# A minibinder at the sheet edge of a bacterial acylphosphatase

The target was a bacterial acylphosphatase, a small enzyme that hydrolyzes acyl phosphates.

Target sequence: MYHYNLIITGRVQGVGFRYSTVEKARQLGVVGYVSNMPDGAVYIEAEGDEQDLGDFIAWCRQGPSMALVEDVKIETEPAKGYHNFEVKH

The site comprised an exposed strand, Glu70 to Thr76, and the neighboring helix, Glu50 to Arg61. Ile74 and Ile57 lined a hydrophobic groove between them, with Tyr2 and Tyr4 toward one end.

The 73-residue minibinder paired its strand with the target's and laid its second helix along the groove.

Starting binder sequence: ELTISLSSDDRTYRRIMSLAYEFFAALNDDDDGDDDDDDGDDVAFFLRFLRHLRENPPLYQEFLRRVRAIQAQ

Computed backbone of the complex, before any changes:
């Protein structure tokens, strides 16, 4: 069980990113949350097995079809023990 | 805690991955894992690489410097 914080920049708010992220995370068995940041970025905390997190982050590089992702910043942290994946406001 | 940017642009992404493989080989000359590096999940490899970098701050700073140079092109 690993944990990564992700900061996703580009045209990523107002394009269904957060809700697509929830669907993808549940498909992969990744837990954590997604939130919009005040500066226009999307922030994610993601926990899971390394392979599942790899697949999840690879998806985040593209996002939903209306998004234009420019960068994914990855930060390591100790796992916090989330139990589901949700949008946090 | 270690923070690194991973570009969504395919060309830049591939350059960063190539750099990560180069640095990882230097970290683990004794590791027998080089025949697994082309299994097609570069991001999972990259996450493993970041975990090793977290334990080597000078190498992390050099990797970050090289990534910034790539992204400035």
């Amino acid at each position: 069980m690993y944990h990564y914080n992700l900061i996703i920049t580009g045209r990523v708010q107002g394009v269904g990113f957060r809700y697509s992220t929830v669907e993808k995370a549940r498909q992969l068995g990744v837990v954590g949350y997604v939130s919009n940041m005040p500066d226009g970025a999307v922030y994610i905390e993601a926990e899971g097995d390394e392979q599942d997190l790899g697949d999840f982050i690879a998806w985040c590089r593209q996002g939903p079809s209306m998004a234009l992702v420019e960068d994914v910043k990855i930060e390591t942290e100790p796992a916090k023990g989330y139990h589901n994946f949700e949008v946090k406001h | 805690e270690l923070t690194i940017s991973l570009s969504s642009d395919d060309r830049t992404y591939r350059r960063i991955m190539s750099l990560a493989y180069e640095f990882f080989a230097a970290l683990n000359d004794d590791d027998d894992g080089d025949d697994d590096d082309d299994d097609g999940d570069d991001v999972a490899f990259f996450l493993r690489f970041l975990r090793h970098l977290r334990e080597n701050p000078p190498l992390y700073q050099e990797f970050l410097r090289r990534v910034r140079a790539i992204q400035a092109q």

Every structure, and every gain or loss described here, was a computational estimate rather than a measurement. Each mutant was built from, and compared with, the parent sequence, meaning the best design up to that point. Substitutions always refer to the binder.

## The paired strands and the groove

The first mutant changed leucine 6 to tyrosine. Leu6 had formed a backbone hydrogen bond with target Val72 and packed against target Ile74. Swapped into the parent sequence, the substitution severely impaired predicted binding. No reliable bound structure emerged, and the parent was retained. A rigid phenol ring probably fitted poorly where a compact aliphatic side chain had been.

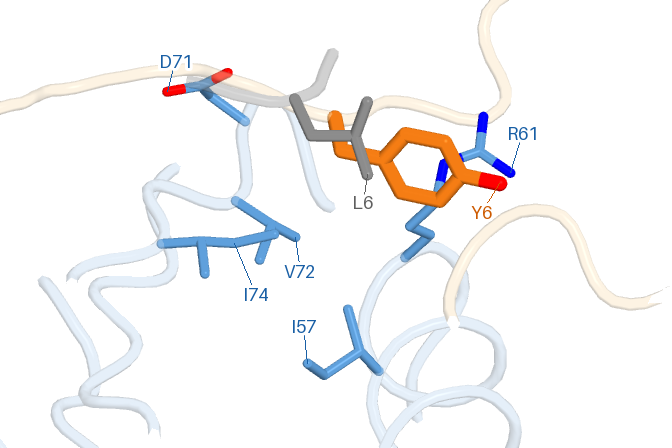
Leucine 6 to tyrosine near target Val72 and Ile74, with the old side chain gray, the new one orange and target residues blue. Throughout, dashed lines are the polar contacts of just the one model drawn; the text follows the consensus of the predictions, so the two can differ.

The next mutant combined leucine 2 to arginine, leucine 6 to phenylalanine, aspartate 10 to tryptophan and arginine 54 to threonine. On the target, Leu2 had hydrogen-bonded to Thr76 through its backbone, Leu6 had met Val72 and Ile74, Asp10 had formed a salt bridge with Arg61, and Arg54 had grazed Thr76. Predicted binding was far worse than the parent's, with no dependable pose. Another ring at position 6 was a plausible cause, though not separable from the other changes.

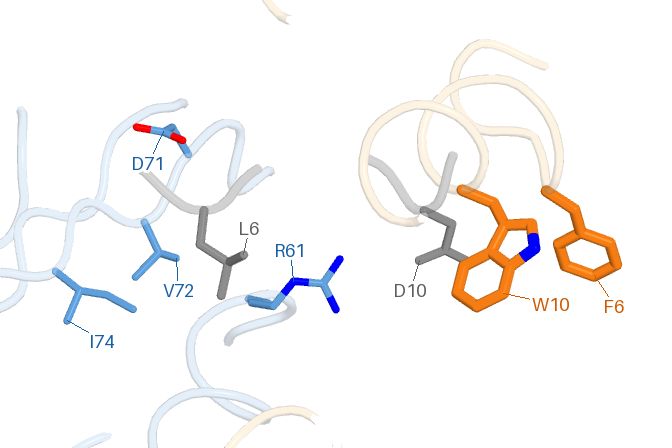
Aspartate 10 to tryptophan and leucine 6 to phenylalanine, with target Arg61, Val72 and Ile74.

Methionine 17 to isoleucine was then paired with leucine 47 to valine. Met17 had made no lasting target contact, whereas Leu47 had packed against target Tyr4, Leu53, Ile57 and Ile74 and hydrogen-bonded to Tyr4 through its backbone. The pair rendered the binder much less potent in the prediction, and its placement became uncertain. Valine, shorter and less suited to helices, may have left the groove underfilled.

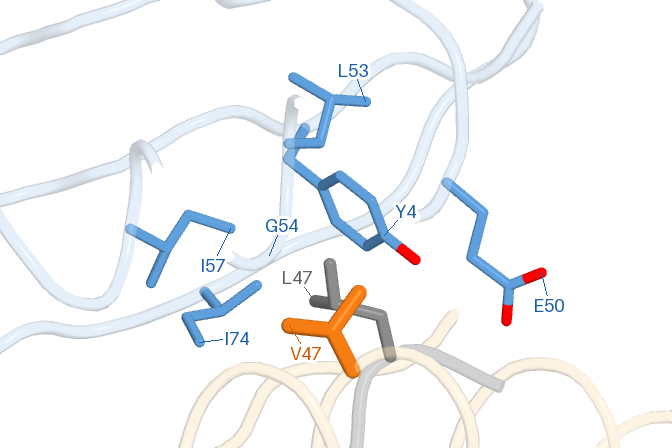
Leucine 47 to valine among target Tyr4, Leu53, Ile57 and Ile74.

Another mutant carried leucine 6 to glutamine, aspartate 41 to tyrosine, valine 43 to methionine and arginine 51 to glutamate. Besides Leu6 at target Ile74, this involved Asp41, hydrogen-bonded to target Gln51; Val43, resting on target Gly54, Ile57 and Ala58; and Arg51, packed on target Tyr2 and salt-bridged to target Glu50. Together the changes sharply weakened modelled binding and left no convincing complex. Burial of a polar amide and repulsion from Glu50 were both possible reasons.

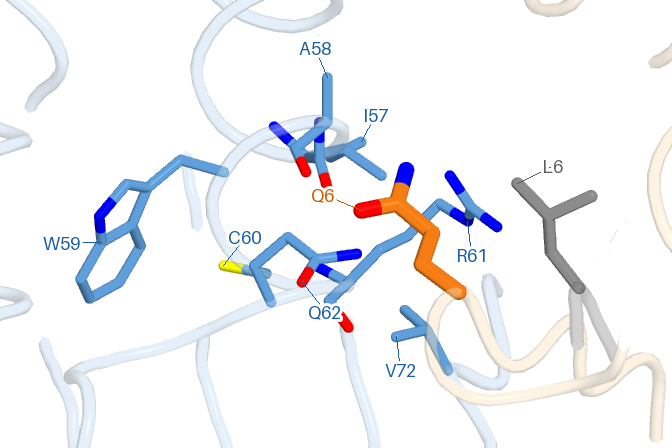
Leucine 6 to glutamine near target Ile57, Arg61 and Val72.

Serine 7 to arginine, tyrosine 13 to tryptophan, alanine 44 to tyrosine and arginine 54 to tyrosine came next. Ser7, through its backbone, and Tyr13 had contacted target Arg61; Ala44 had packed on target Gln51, and Arg54 had brushed target Thr76. Computed binding fell far below the parent's, and no pose could be trusted. The added bulk may have crowded the interface, while Arg7 would have brought a like charge near Arg61.

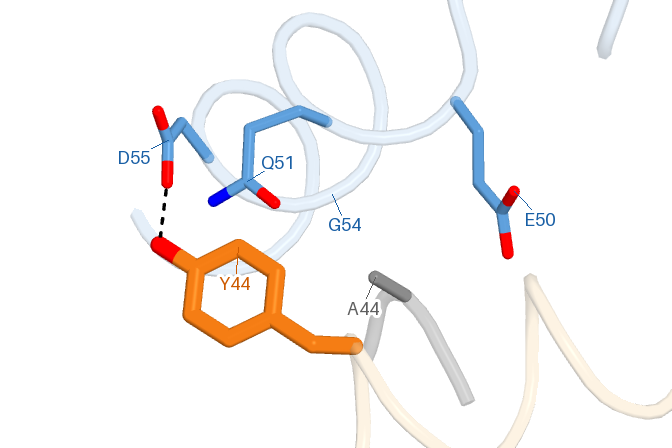
Alanine 44 to tyrosine beside target Glu50 and Gln51.

The following mutant joined glutamate 1 to glutamine, isoleucine 4 to glutamine, aspartate 9 to arginine and aspartate 41 to serine. Glu1 had lain near the like-charged target Glu75, Ile4 had paired with the backbone of target Ile74, Asp9 had skimmed target Arg61, and Asp41 had bonded to target Gln51. The set made the binder far less potent by prediction, without a well-defined complex. Losing a good strand-forming residue at position 4 may have outweighed any relief of charge repulsion.

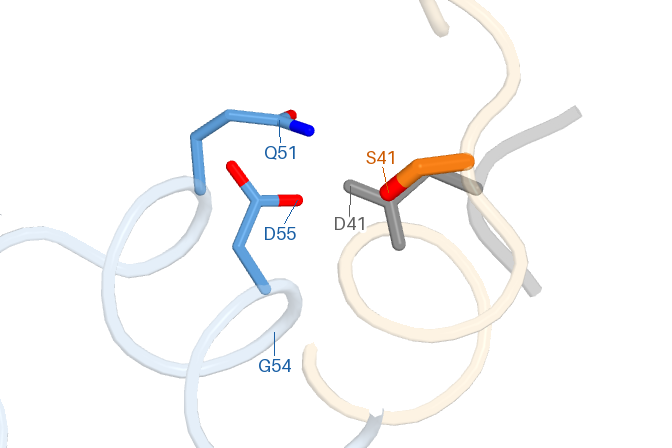
Aspartate 41 to serine near target Gln51 and Asp55.

Serine 5 to glutamate was tried with leucine 47 to valine. Ser5 had hydrogen-bonded to target Asp71, and Leu47 had occupied the groove. In the parent sequence, these substitutions greatly impaired predicted binding and gave no secure pose. Valine 47 was common to two such mutants, which cast suspicion on it, although Glu5 could also have been repelled by Asp71.

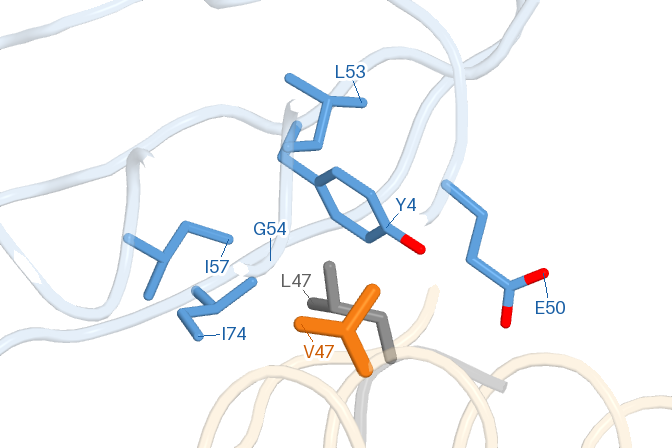
Leucine 47 to valine, with target Tyr4, Leu53, Ile57 and Ile74.

## Around target Thr76 and along the acidic strand

Arginine 54 to glutamate was tested alone, still in the starting sequence. Arg54 had made only glancing contact with target Thr76. Predicted binding was better than the parent's, and the mutant became the new parent. Glu54 packed against Thr76 and hydrogen-bonded to it, while binder Ser8 gained a backbone hydrogen bond with target Glu70. The carboxylate was presumably well placed to accept a bond from the threonine hydroxyl.

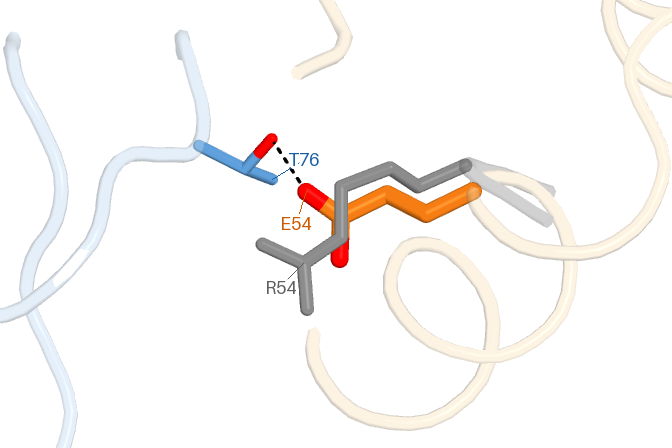
Arginine 54 to glutamate beside target Thr76.

The next mutant combined glutamate 1 to arginine, leucine 2 to valine, valine 43 to isoleucine and glutamine 71 to arginine. Glu1 and Gln71 had only skirted target Thr76 and Asp71, respectively; Leu2 had paired with the Thr76 backbone, and Val43 had rested on the target helix. The combination rendered the binder more potent in the model, and all four were carried forward.

Arg1 packed on target Glu75 and formed a salt bridge with target Glu77, and Arg71 formed one with target Asp71. Val2 kept the backbone pairing and added packing on Thr76, while Ile43 kept its predecessor's partners. Binder Ser8 lost a backbone bond to target Arg61. Positive charge facing an acidic strand offered a likely explanation, but no substitution could be credited individually.

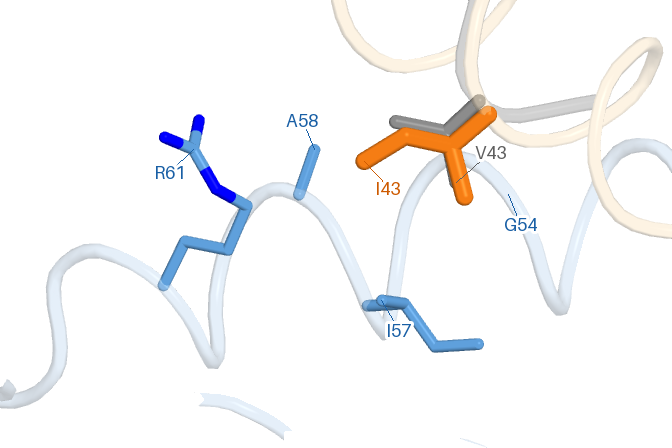
Valine 43 to isoleucine against target Gly54, Ile57 and Ala58.

Threonine 3 to isoleucine, isoleucine 4 to leucine, serine 8 to asparagine and glutamate 54 to valine followed. On the target, Thr3 had packed on Lys73 and Glu75, Ile4 had paired with Ile74, Ser8 had bonded to the Val69 and Glu70 backbone, and Glu54 to Thr76. Introduced together, they impaired predicted binding and were dropped. Positions 3 and 4 kept their contacts and Asn8 reached target Arg61, but Val54 could not hydrogen-bond to Thr76, and binder Val2 and Leu50 no longer packed there. Loosening around Thr76 was the probable cost.

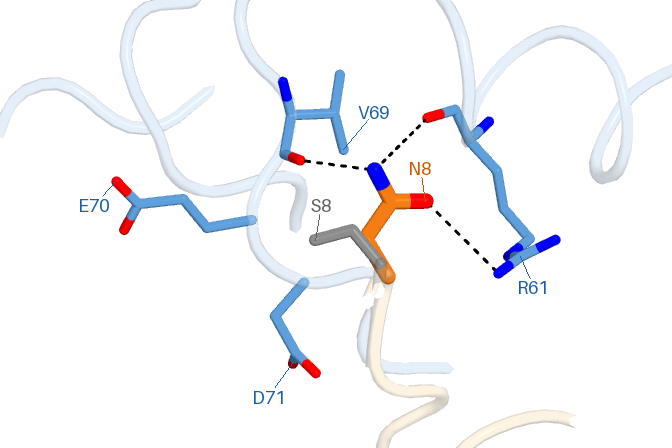
Serine 8 to asparagine near target Arg61, Val69 and Glu70.

Arginine 1 to tyrosine was made on its own. Arg1 had lain along target Glu75 and formed a salt bridge with target Glu77. Computed binding was worse than the parent's, so arginine stayed. Tyr1 packed on target Glu77 and Pro78, but a neutral ring apparently could not replace the charge pairing.

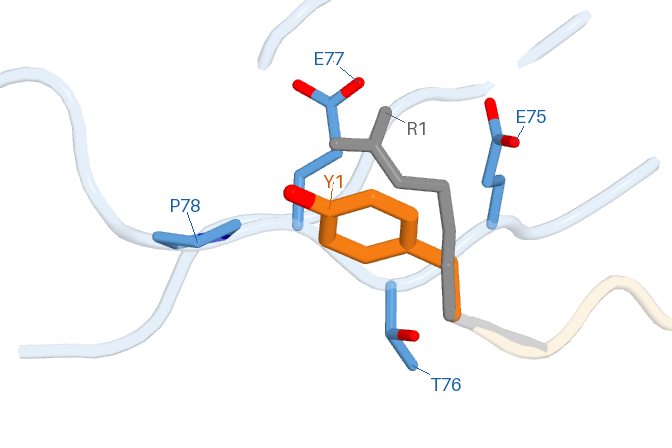
Arginine 1 to tyrosine beside target Glu75, Glu77 and Pro78.

## The groove and its polar rim

Isoleucine 4 to glycine, leucine 6 to tryptophan, aspartate 39 to asparagine and arginine 51 to serine formed the next mutant. Ile4 and Leu6 had paired with the target strand, Asp39 had lightly touched target Ala58 and Arg61, and Arg51 had engaged target Tyr2, Tyr4 and Glu50. The binder was predicted to be far less potent, with no credible bound arrangement. A flexible glycine in the strand, a large ring at position 6 and the loss of Arg51's contacts could each have contributed.

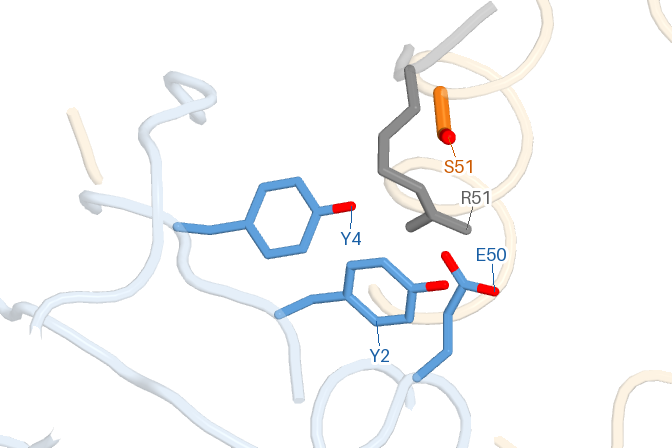
Arginine 51 to serine near target Tyr2, Tyr4 and Glu50.

Aspartate 41 to threonine was paired with leucine 47 to tyrosine. Asp41 had hydrogen-bonded to target Gln51, and Leu47 had filled the groove. Swapped into the parent, the pair greatly impaired modelled binding and was discarded. Thr41 packed on target Glu50, while Tyr47 lay against target Tyr2 and Thr76, away from Leu53, Ile57 and Ile74. New polar contacts formed with target Arg61 and Asp71, but binder Val2 lost its pairing with Thr76. The ring seemed not to fit the groove, displacing the binder.

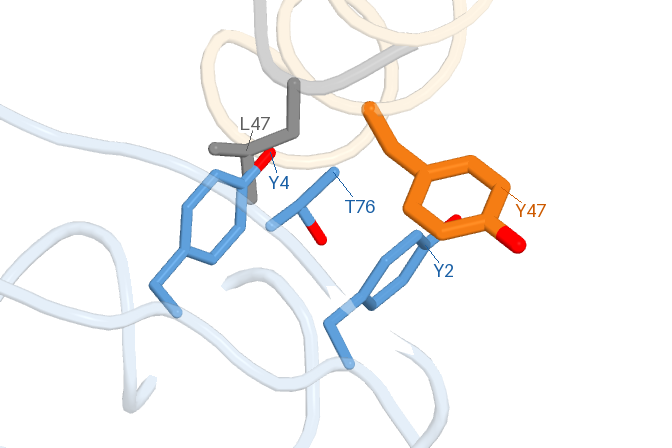
Leucine 47 to tyrosine, with target Tyr2, Tyr4 and Thr76.

Serine 5 to threonine was combined with serine 8 to alanine. Ser5 had hydrogen-bonded to target Asp71, and Ser8 to the backbone of target Val69 and Glu70. Predicted binding was better than the parent's, and both substitutions were kept. Thr5 packed on target Asp71 and Lys73. Ala8 packed on Val69 and Glu70, retained the backbone pairing with Glu70 and regained the backbone bond to target Arg61. Binder Ser7 now bonded to Asp71, and binder Asp39 formed a salt bridge with Arg61. Threonine's preference for strands and alanine's compact fit may both have helped.

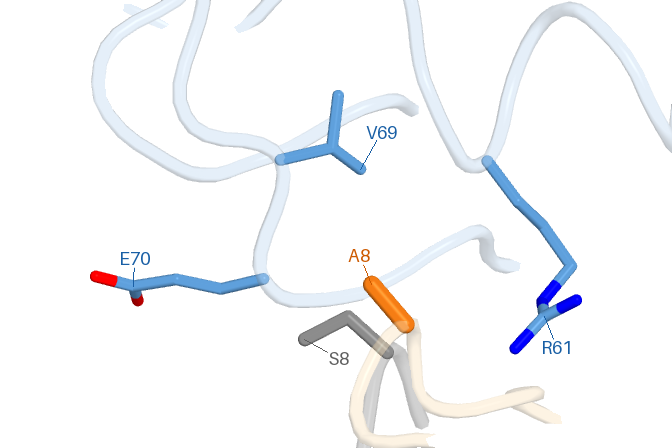
Serine 8 to alanine beside target Arg61, Val69 and Glu70.

Another mutant joined aspartate 10 to glutamine, alanine 44 to glutamine, arginine 51 to isoleucine and glutamate 54 to serine. On the target, Asp10 had by now only grazed Arg61, Ala44 had packed on Gln51, Arg51 had held Tyr2, Tyr4 and Glu50, and Glu54 had bonded to Thr76. The changes made the binder less potent by prediction and were not kept. Gln10 remained peripheral and Gln44 added packing on target Glu50, but Ile51 and Ser54 scarcely reached the target, and binder Arg1 lost its salt bridges. The shorter side chains probably left this end poorly anchored.

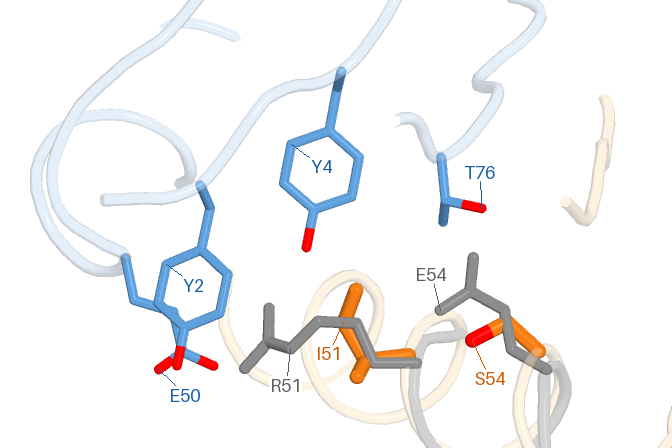
Arginine 51 to isoleucine and glutamate 54 to serine, with target Tyr2, Tyr4, Glu50 and Thr76.

Aspartate 39 to glutamate, glycine 40 to aspartate, alanine 44 to valine and leucine 47 to glutamine were made together. Asp39 had paired with target Arg61, Gly40 had skimmed the target helix near Asp55, Ala44 had met target Gln51, and Leu47 had sat in the groove. They severely impaired predicted binding, leaving the pose unresolved and the parent in place. A polar amide in the hydrophobic groove was a likely liability, as was a new acid near Asp55.

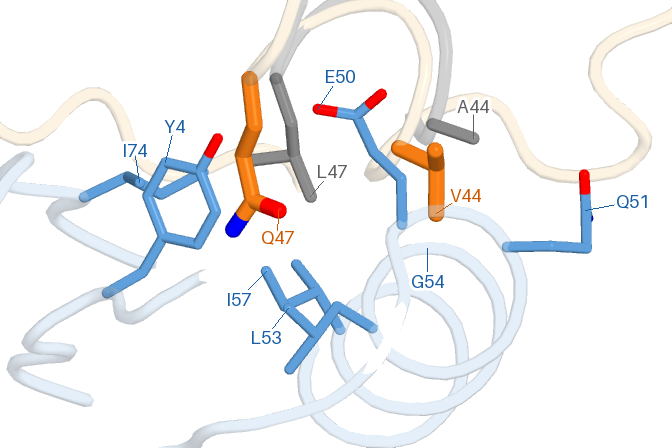
Leucine 47 to glutamine and alanine 44 to valine, with target Tyr4, Gln51, Ile57 and Ile74.

## The interface as a whole

The best design carried Arg1, Val2, Thr5, Ala8, Ile43, Glu54 and Arg71. Its predicted binding was far better than that of the starting design, and its interface was modelled with confidence.

Final binder sequence: RVTITLSADDRTYRRIMSLAYEFFAALNDDDDGDDDDDDGDDIAFFLRFLRHLEENPPLYQEFLRRVRAIRAQ

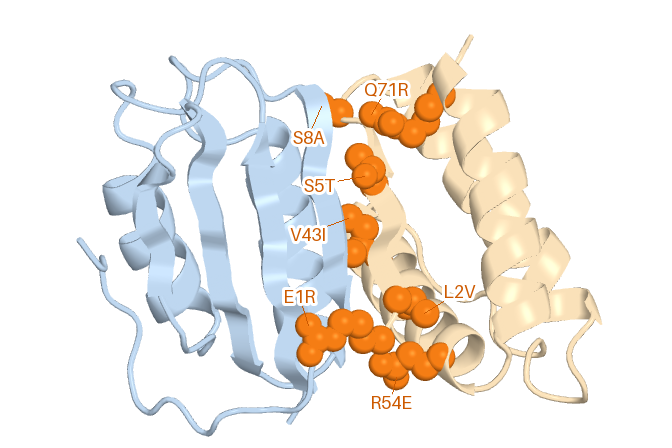
The final complex, with the target pale blue, the binder pale orange and side chains that differ from the start as orange spheres.

The predictions favored a binder strand, positions 2 to 8, paired with the target's edge from Thr76 to Glu70, with β-branched residues at 2 through 5 and a small residue at 8. In the groove they favored aliphatic side chains: leucine at 6 and 47, and isoleucine or valine at 43. Around the rim they favored arginine at binder position 1 for target Glu75 and Glu77, at 51 for Glu50 and the tyrosines, and at 71 for Asp71, with glutamate at 54 for Thr76.

The changes to avoid were aromatic or polar residues at 6 and 47, valine at 47, and loss of the charged side chains at 1, 51 and 54. Of these, only tyrosine at 6 and tyrosine at 1 were tested alone, so the rest remained inferences from combined substitutions.